# Interface substitutions in a minibinder against a bacterial tautomerase family protein

The starting design was an 84-residue minibinder that paired one strand with the sheet of a bacterial tautomerase family protein and laid its helices across the neighbouring helical surface. All structures and binding changes described here were computational predictions, not experimental observations.

Target sequence: MCRPKLSEVVHSCLVYALALPVKKRFQRFFPLTADDFIFPSDRSAHYTIVEIYMFEGRSEAAKKRLIRLLFERFAAELNYDVNDLEVNLIETPRANWGIRGRPGDELALSYDVEV

Starting design: SRFANLNNVFANIYMSEGASGGGSSSSESAEDLLIKAILNAPFEDEEEEEYLKYLKKEFDEDEAPLYERLKAAVAERAARRAAQ

Binder residues Phe10 to Met15 ran between two target strands, hydrogen-bonding to the backbone of Phe26, Arg28, Phe30 and Leu32 on one side and Ile49, Glu51 and Tyr53 on the other. Binder helix 2 lay against target Glu8, Ser12, Tyr16, Arg73 and Glu77, while helix 3 reached Tyr16, Ala19 and Arg65. Each round modified the current lead, initially this design.

## 1. A37W

With A37W, predicted binding improved, and the variant became the current lead. In helix 2, alanine had reached only target Arg73, whereas tryptophan also lay against Tyr16 and Leu69. The indole probably covered nonpolar surface that a methyl group had left exposed.

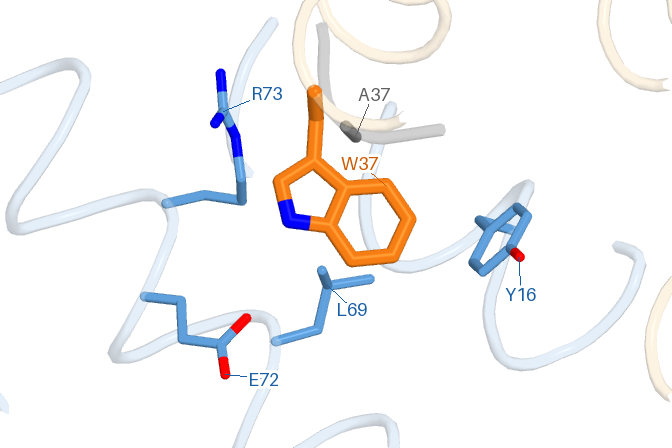
Binder A37W (old side chain gray, new orange) with target Tyr16, Leu69, Glu72 and Arg73 (blue). Throughout, dashed lines are the polar contacts of just the one model drawn; the text goes by what most predictions agree on, which may be fewer bonds.

## 2. M15A, L34I, Y54W

With M15A, L34I and Y54W in place, the binder was predicted to outbind the current lead by a wide margin, and all were carried forward. In helix 3, Trp54 met target Leu18 and Ala19, where tyrosine had made no lasting contact. Strand residue Ala15 lost methionine's contacts with target Arg3 and Phe29 but kept its backbone pairing, and Ile34 retained leucine's partners. Added hydrophobic burial was a plausible cause, although no substitution was isolated.

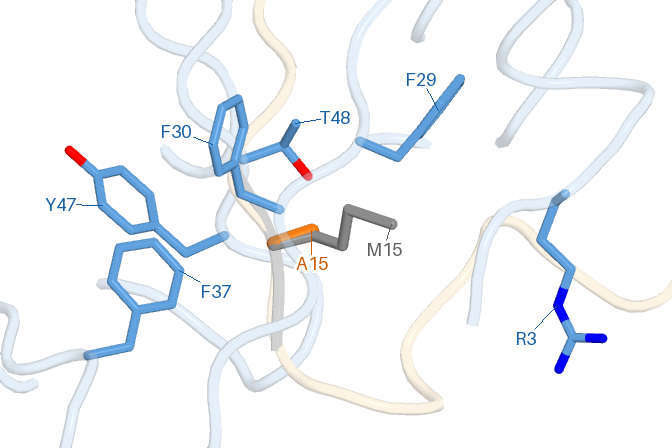
Binder M15A with target Arg3, Phe29 and Phe30.

## 3. S16K, P42Y, D62E

Carrying S16K, P42Y and D62E, the binder was expected to bind worse, and the lead was retained. Two previously unengaged loop positions found partners: Tyr42 met target Arg73, and Glu62 formed a salt bridge with target Lys23. Binder position 16 remained peripheral. Binder Trp37, however, lost target Tyr16, which may have outweighed the gains.

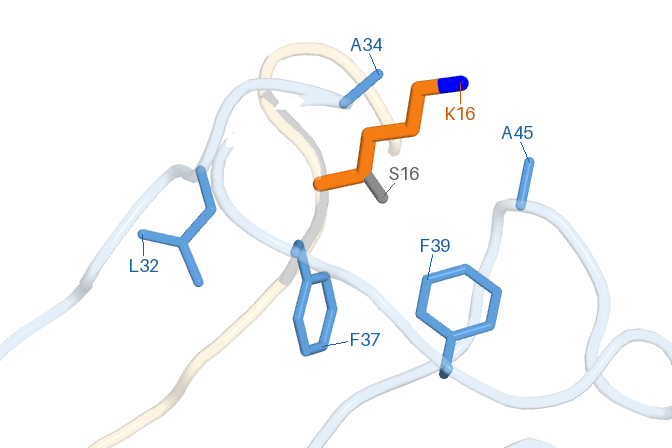
Binder S16K with target Leu32, Ala34, Phe37 and Ala45.

## 4. A15M, A30V, W54Y

In the A15M, A30V, W54Y variant, the modelled interaction was weakened, and the lead stood. Met15 regained target Phe29, and Val30 in helix 2 added packing against target Glu8 and Val15. Tyr54 only grazed target Leu18 and Ala19, suggesting that the extra contacts could not replace tryptophan's coverage.

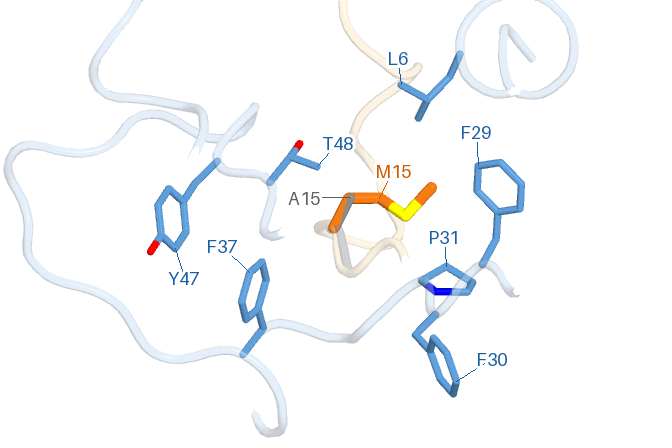
Binder A15M with target Leu6, Phe29 and Phe30.

## 5. I13Y, Y14F, S29K

With I13Y, Y14F and S29K, predicted binding suffered severely, and the variant was dropped. No reliable bound arrangement emerged. In the lead, Ile13 had rested against target Phe29, Tyr14 had hydrogen-bonded to target Glu51, and Ser29 had been peripheral. Crowding at binder position 13 or loss of the Tyr14 hydroxyl could have unsettled the strand.

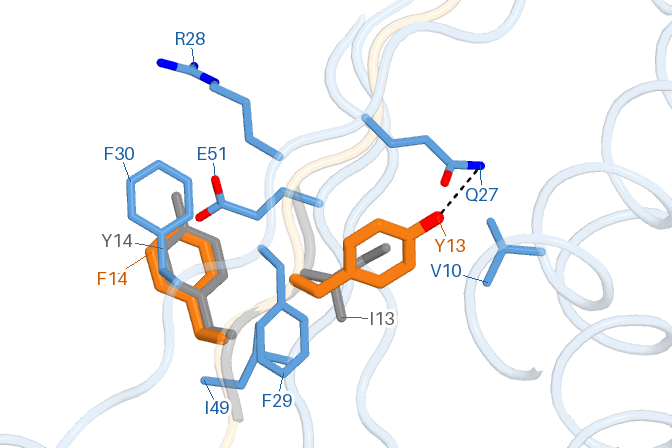
Binder I13Y and Y14F with target Phe29, Phe30, Ile49 and Glu51.

## 6. N7Y, N12H, A30N

With N7Y, N12H and A30N in place, the binder was predicted to fall far short of the current lead, which was kept. The variant could not be placed confidently. Binder Asn7 and Asn12 had hydrogen-bonded to target Arg58 and Arg28, respectively, and Ala30 had fitted against target His11 and Ser12. Larger side chains may have disrupted these close fits.

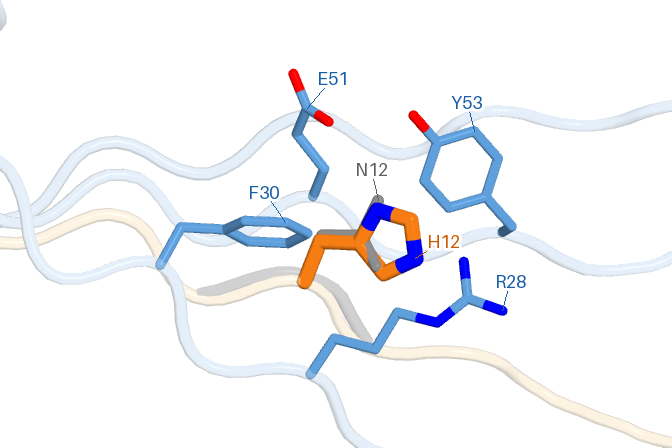
Binder N12H with target Arg28, Phe30, Glu51 and Tyr53.

## 7. F3Y, I13S, I34L

Carrying F3Y, I13S and I34L, the binder was expected to bind far worse and was set aside. Its position on the target was uncertain. Binder Phe3 in helix 1 had touched target Ala108, and leucine at position 34 had been accommodated earlier. Placing a small polar serine beside target Phe29 was a plausible but unproven cause.

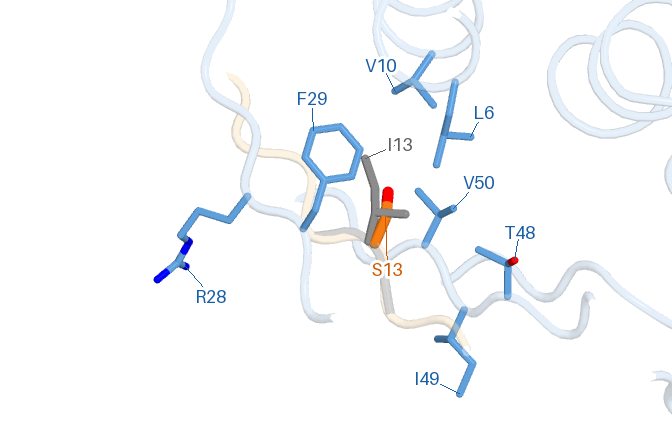
Binder I13S with target Leu6, Val10, Phe29 and Val50.

## 8. F10R, G18A, E58K

In the F10R, G18A, E58K variant, the computed interaction was weakened, leaving the lead unchanged. Arg10 preserved the strand pairing and contacts with target Phe26 and Trp97 but no longer packed against Tyr53. This aromatic cluster probably suited phenylalanine better than a charged side chain. Binder Ala18 remained unengaged, and Lys58 still touched target Ala19.

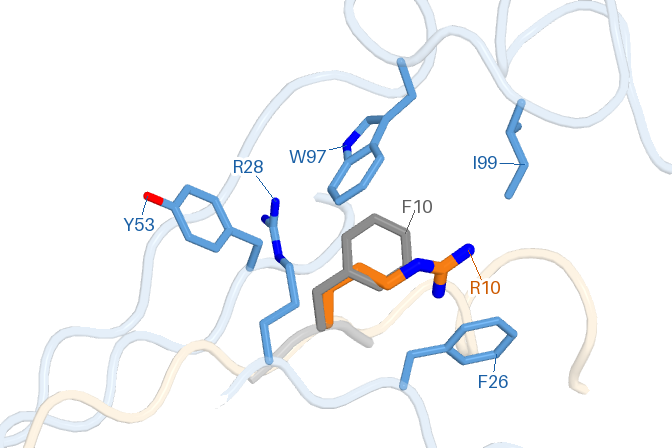
Binder F10R with target Phe26, Tyr53 and Trp97.

## 9. S16K, G21A, E63D

With S16K, G21A and E63D, predicted binding improved, and this variant became the current lead. The shorter Asp63 kept the hydrogen bond to the backbone of target Val22, while binder Asp60 took over the contact with target Pro21. Binder Lys16 and Ala21 only brushed the target. These modest rearrangements did not clearly explain the gain.

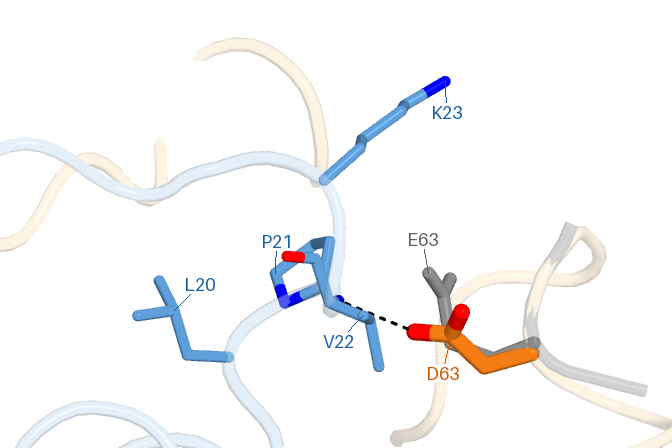
Binder E63D with target Pro21, Val22 and Lys23.

## 10. N5S, S24G, Y51W

With N5S, S24G and Y51W in place, the binder was predicted to underperform the current lead greatly and was discarded. In helix 3, Tyr51 had hydrogen-bonded to the backbone of target Tyr16 and Ala17 and leaned against Arg65. Tryptophan lost the Ala17 bond and the Arg65 contact, perhaps because an indole could not reproduce the hydroxyl's geometry. Binder Ser5 kept its backbone bond to target Lys24, and Gly24 made little contact.

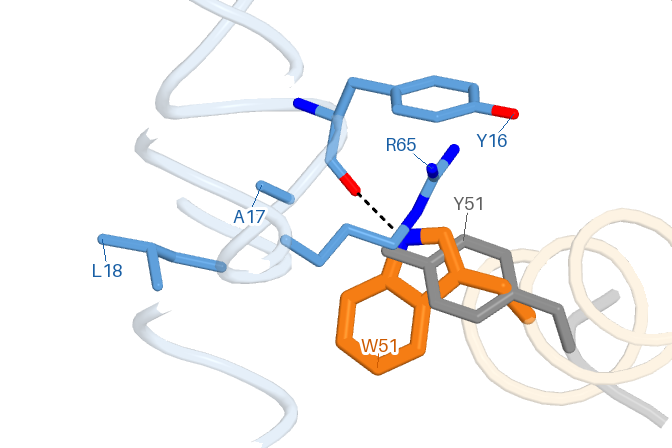
Binder Y51W with target Tyr16, Ala17, Leu18 and Arg65.

## 11. A4S, P42Y, Y51W

Carrying A4S, P42Y and Y51W, the binder was expected to bind far worse, so the lead remained. Trp51 touched target Tyr16 without tyrosine's hydrogen bonds, and binder Trp37 and Ile38 lost that same partner. Binder Ser4 was unengaged, while Tyr42 again met target Arg73. The repeated large loss implicated Y51W without isolating it.

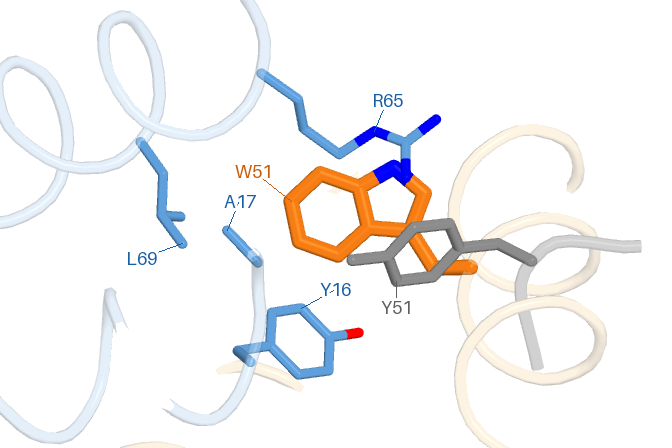
Binder Y51W with target Tyr16, Ala17, Arg65 and Leu69.

## 12. N8E, S26N, D62N

In the N8E, S26N, D62N variant, the modelled interaction was greatly weakened, and none of these loop substitutions was kept. Glu8 met target Phe55 but gave up asparagine's hydrogen bond to Lys24 and contact with Phe26. Neutral Asn62 lost the lead's salt bridge to target Lys23, and binder position 26 stayed unengaged. Either polar loss could have contributed.

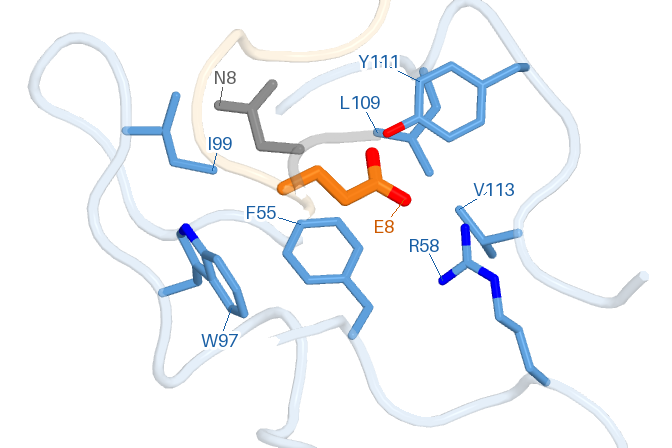
Binder N8E with target Phe55, Arg58 and Trp97.

## 13. S24G

With S24G alone, predicted binding was essentially unaffected, and the lead kept its serine. Neither residue held a persistent target contact from this loop. S24G was therefore unlikely to have caused the loss in round 10 by itself.

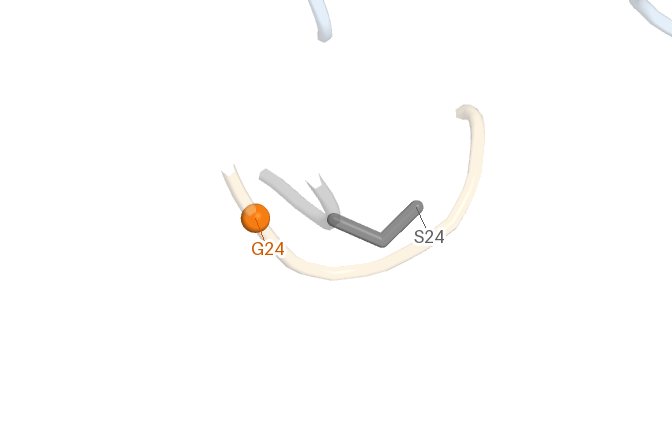
Binder S24G, with no target residue near enough to be drawn.

## 14. R2E, L55E, D60E

With R2E, L55E and D60E in place, the binder was predicted to trail the current lead by far and was dropped. Each glutamate lost its predecessor's packing: position 2 against target Tyr111, position 55 against target Tyr16 and Ala19, and position 60 against target Pro21. A carboxylate on the hydrophobic face of helix 3 was probably unfavorable, although its share of the loss was unresolved.

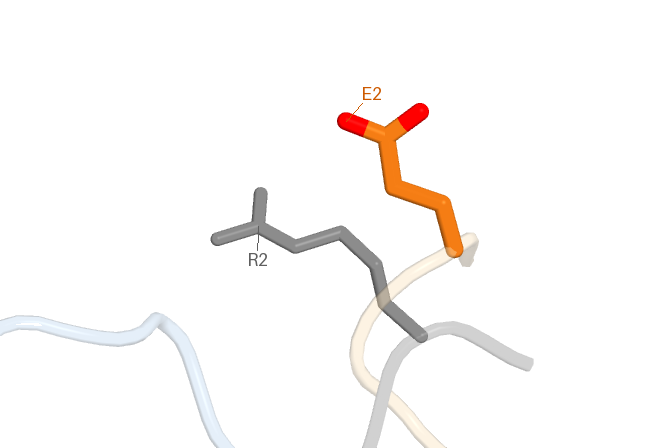
Binder R2E, with the old binder overlaid on the new pose and no target residue near enough to be drawn.

## 15. F10L, W37N, W54F

Carrying F10L, W37N and W54F, the binder was expected to bind far worse, and the lead stood. Leu10 gained target Arg28 but lost packing against Tyr53 and Trp97. Asn37 left target Tyr16 and Leu69 and scarcely reached Arg73, while Phe54 lost target Leu18. Together, the smaller side chains probably buried less nonpolar surface.

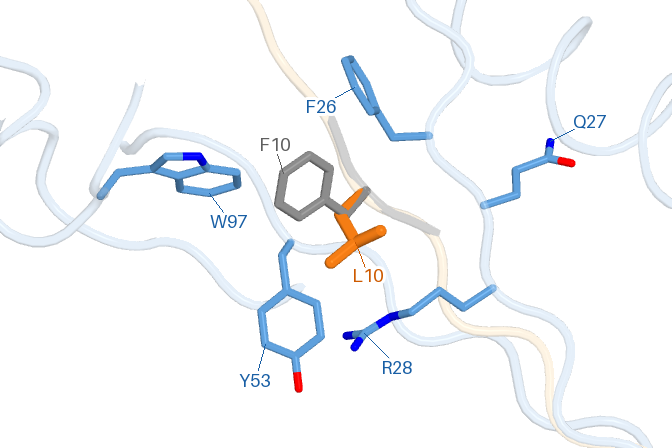
Binder F10L with target Phe26, Arg28, Tyr53 and Trp97.

## 16. R2L, Y14W, A15I

In the R2L, Y14W, A15I variant, the computed interaction was weakened, and the lead was retained. In the strand, Trp14 kept tyrosine's partners, including the hydrogen bond to target Glu51, and Ile15 added target Pro31 and Thr48. Binder Leu2 lost target Tyr111, however, and binder Tyr51 and Leu55 shed contacts. Those losses may have exceeded any benefit from a bulkier strand.

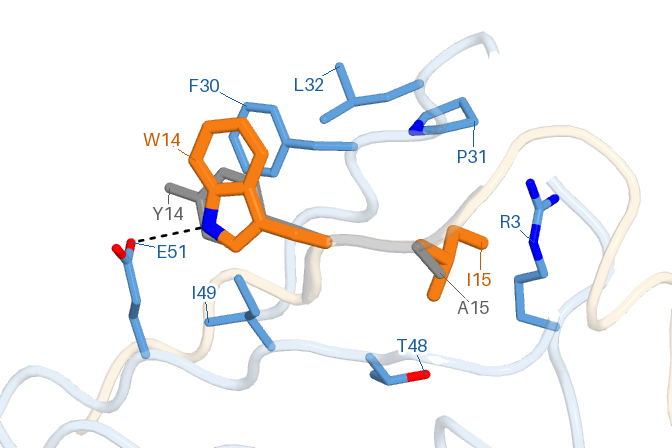
Binder Y14W and A15I with target Phe30, Pro31, Thr48 and Glu51.

## 17. N5R, A15M, W54Y

With N5R, A15M and W54Y, predicted binding suffered greatly, and the variant was not kept. Arg5 retained the backbone bond to target Lys24, and Met15 reached target Leu6. Tyr54 exchanged packing against target Leu18 and Ala19 for a hydrogen bond to the Ala17 backbone. As in round 4, binder positions 15 and 54 reverted together, so their effects could not be separated.

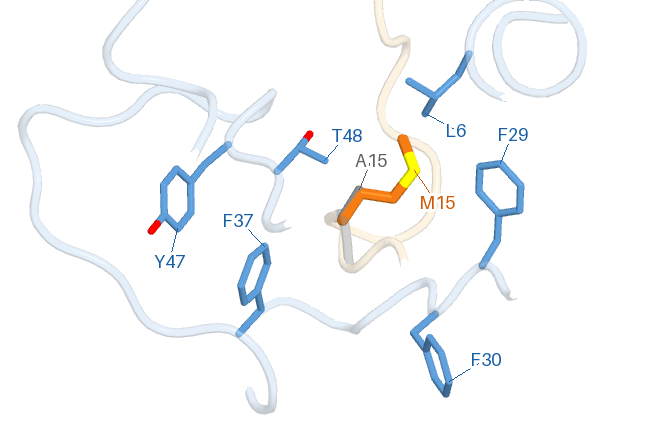
Binder A15M with target Leu6, Phe29 and Tyr47.

## Final design and target preferences

The best design was that of round 9, combining M15A, S16K, G21A, L34I, A37W, Y54W and E63D. It had a confidently modelled interface and was predicted to bind far better than the starting design.

Final design: SRFANLNNVFANIYAKEGASAGGSSSSESAEDLIIKWILNAPFEDEEEEEYLKWLKKEFDEDDAPLYERLKAAVAERAARRAAQ

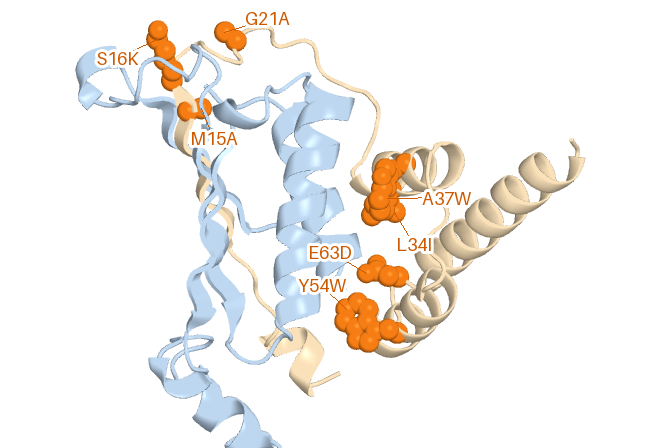
The final complex, with the target pale blue, the binder pale orange and side chains differing from the start as orange spheres.

The predictions favored a binder strand paired along both edges, with aromatic Phe10 against target Phe26, Tyr53 and Trp97, and aliphatic Ile13 against target Leu6 and Phe29. Binder Asn12 and Tyr14 supplied hydrogen bonds to target Arg28 and Glu51, and alanine sufficed at position 15.

On the helical surface, they favored large hydrophobic side chains: Trp37 against target Tyr16, Leu69 and Arg73, and Trp54 and Leu55 around target Ala19. Binder Tyr51 added hydrogen bonds to the target backbone, while Asn8, Asp62 and Asp63 made polar links to the target loop from Val22 to Lys24.

Only Trp37 was shown to improve predicted binding on its own, so the other preferences were inferred from combined substitutions. On that evidence, the predictions argued against tyrosine or serine at binder position 13, tryptophan at 51, charge at 10 or 55, smaller side chains at 10, 37 and 54, and loss of the polar loop contacts.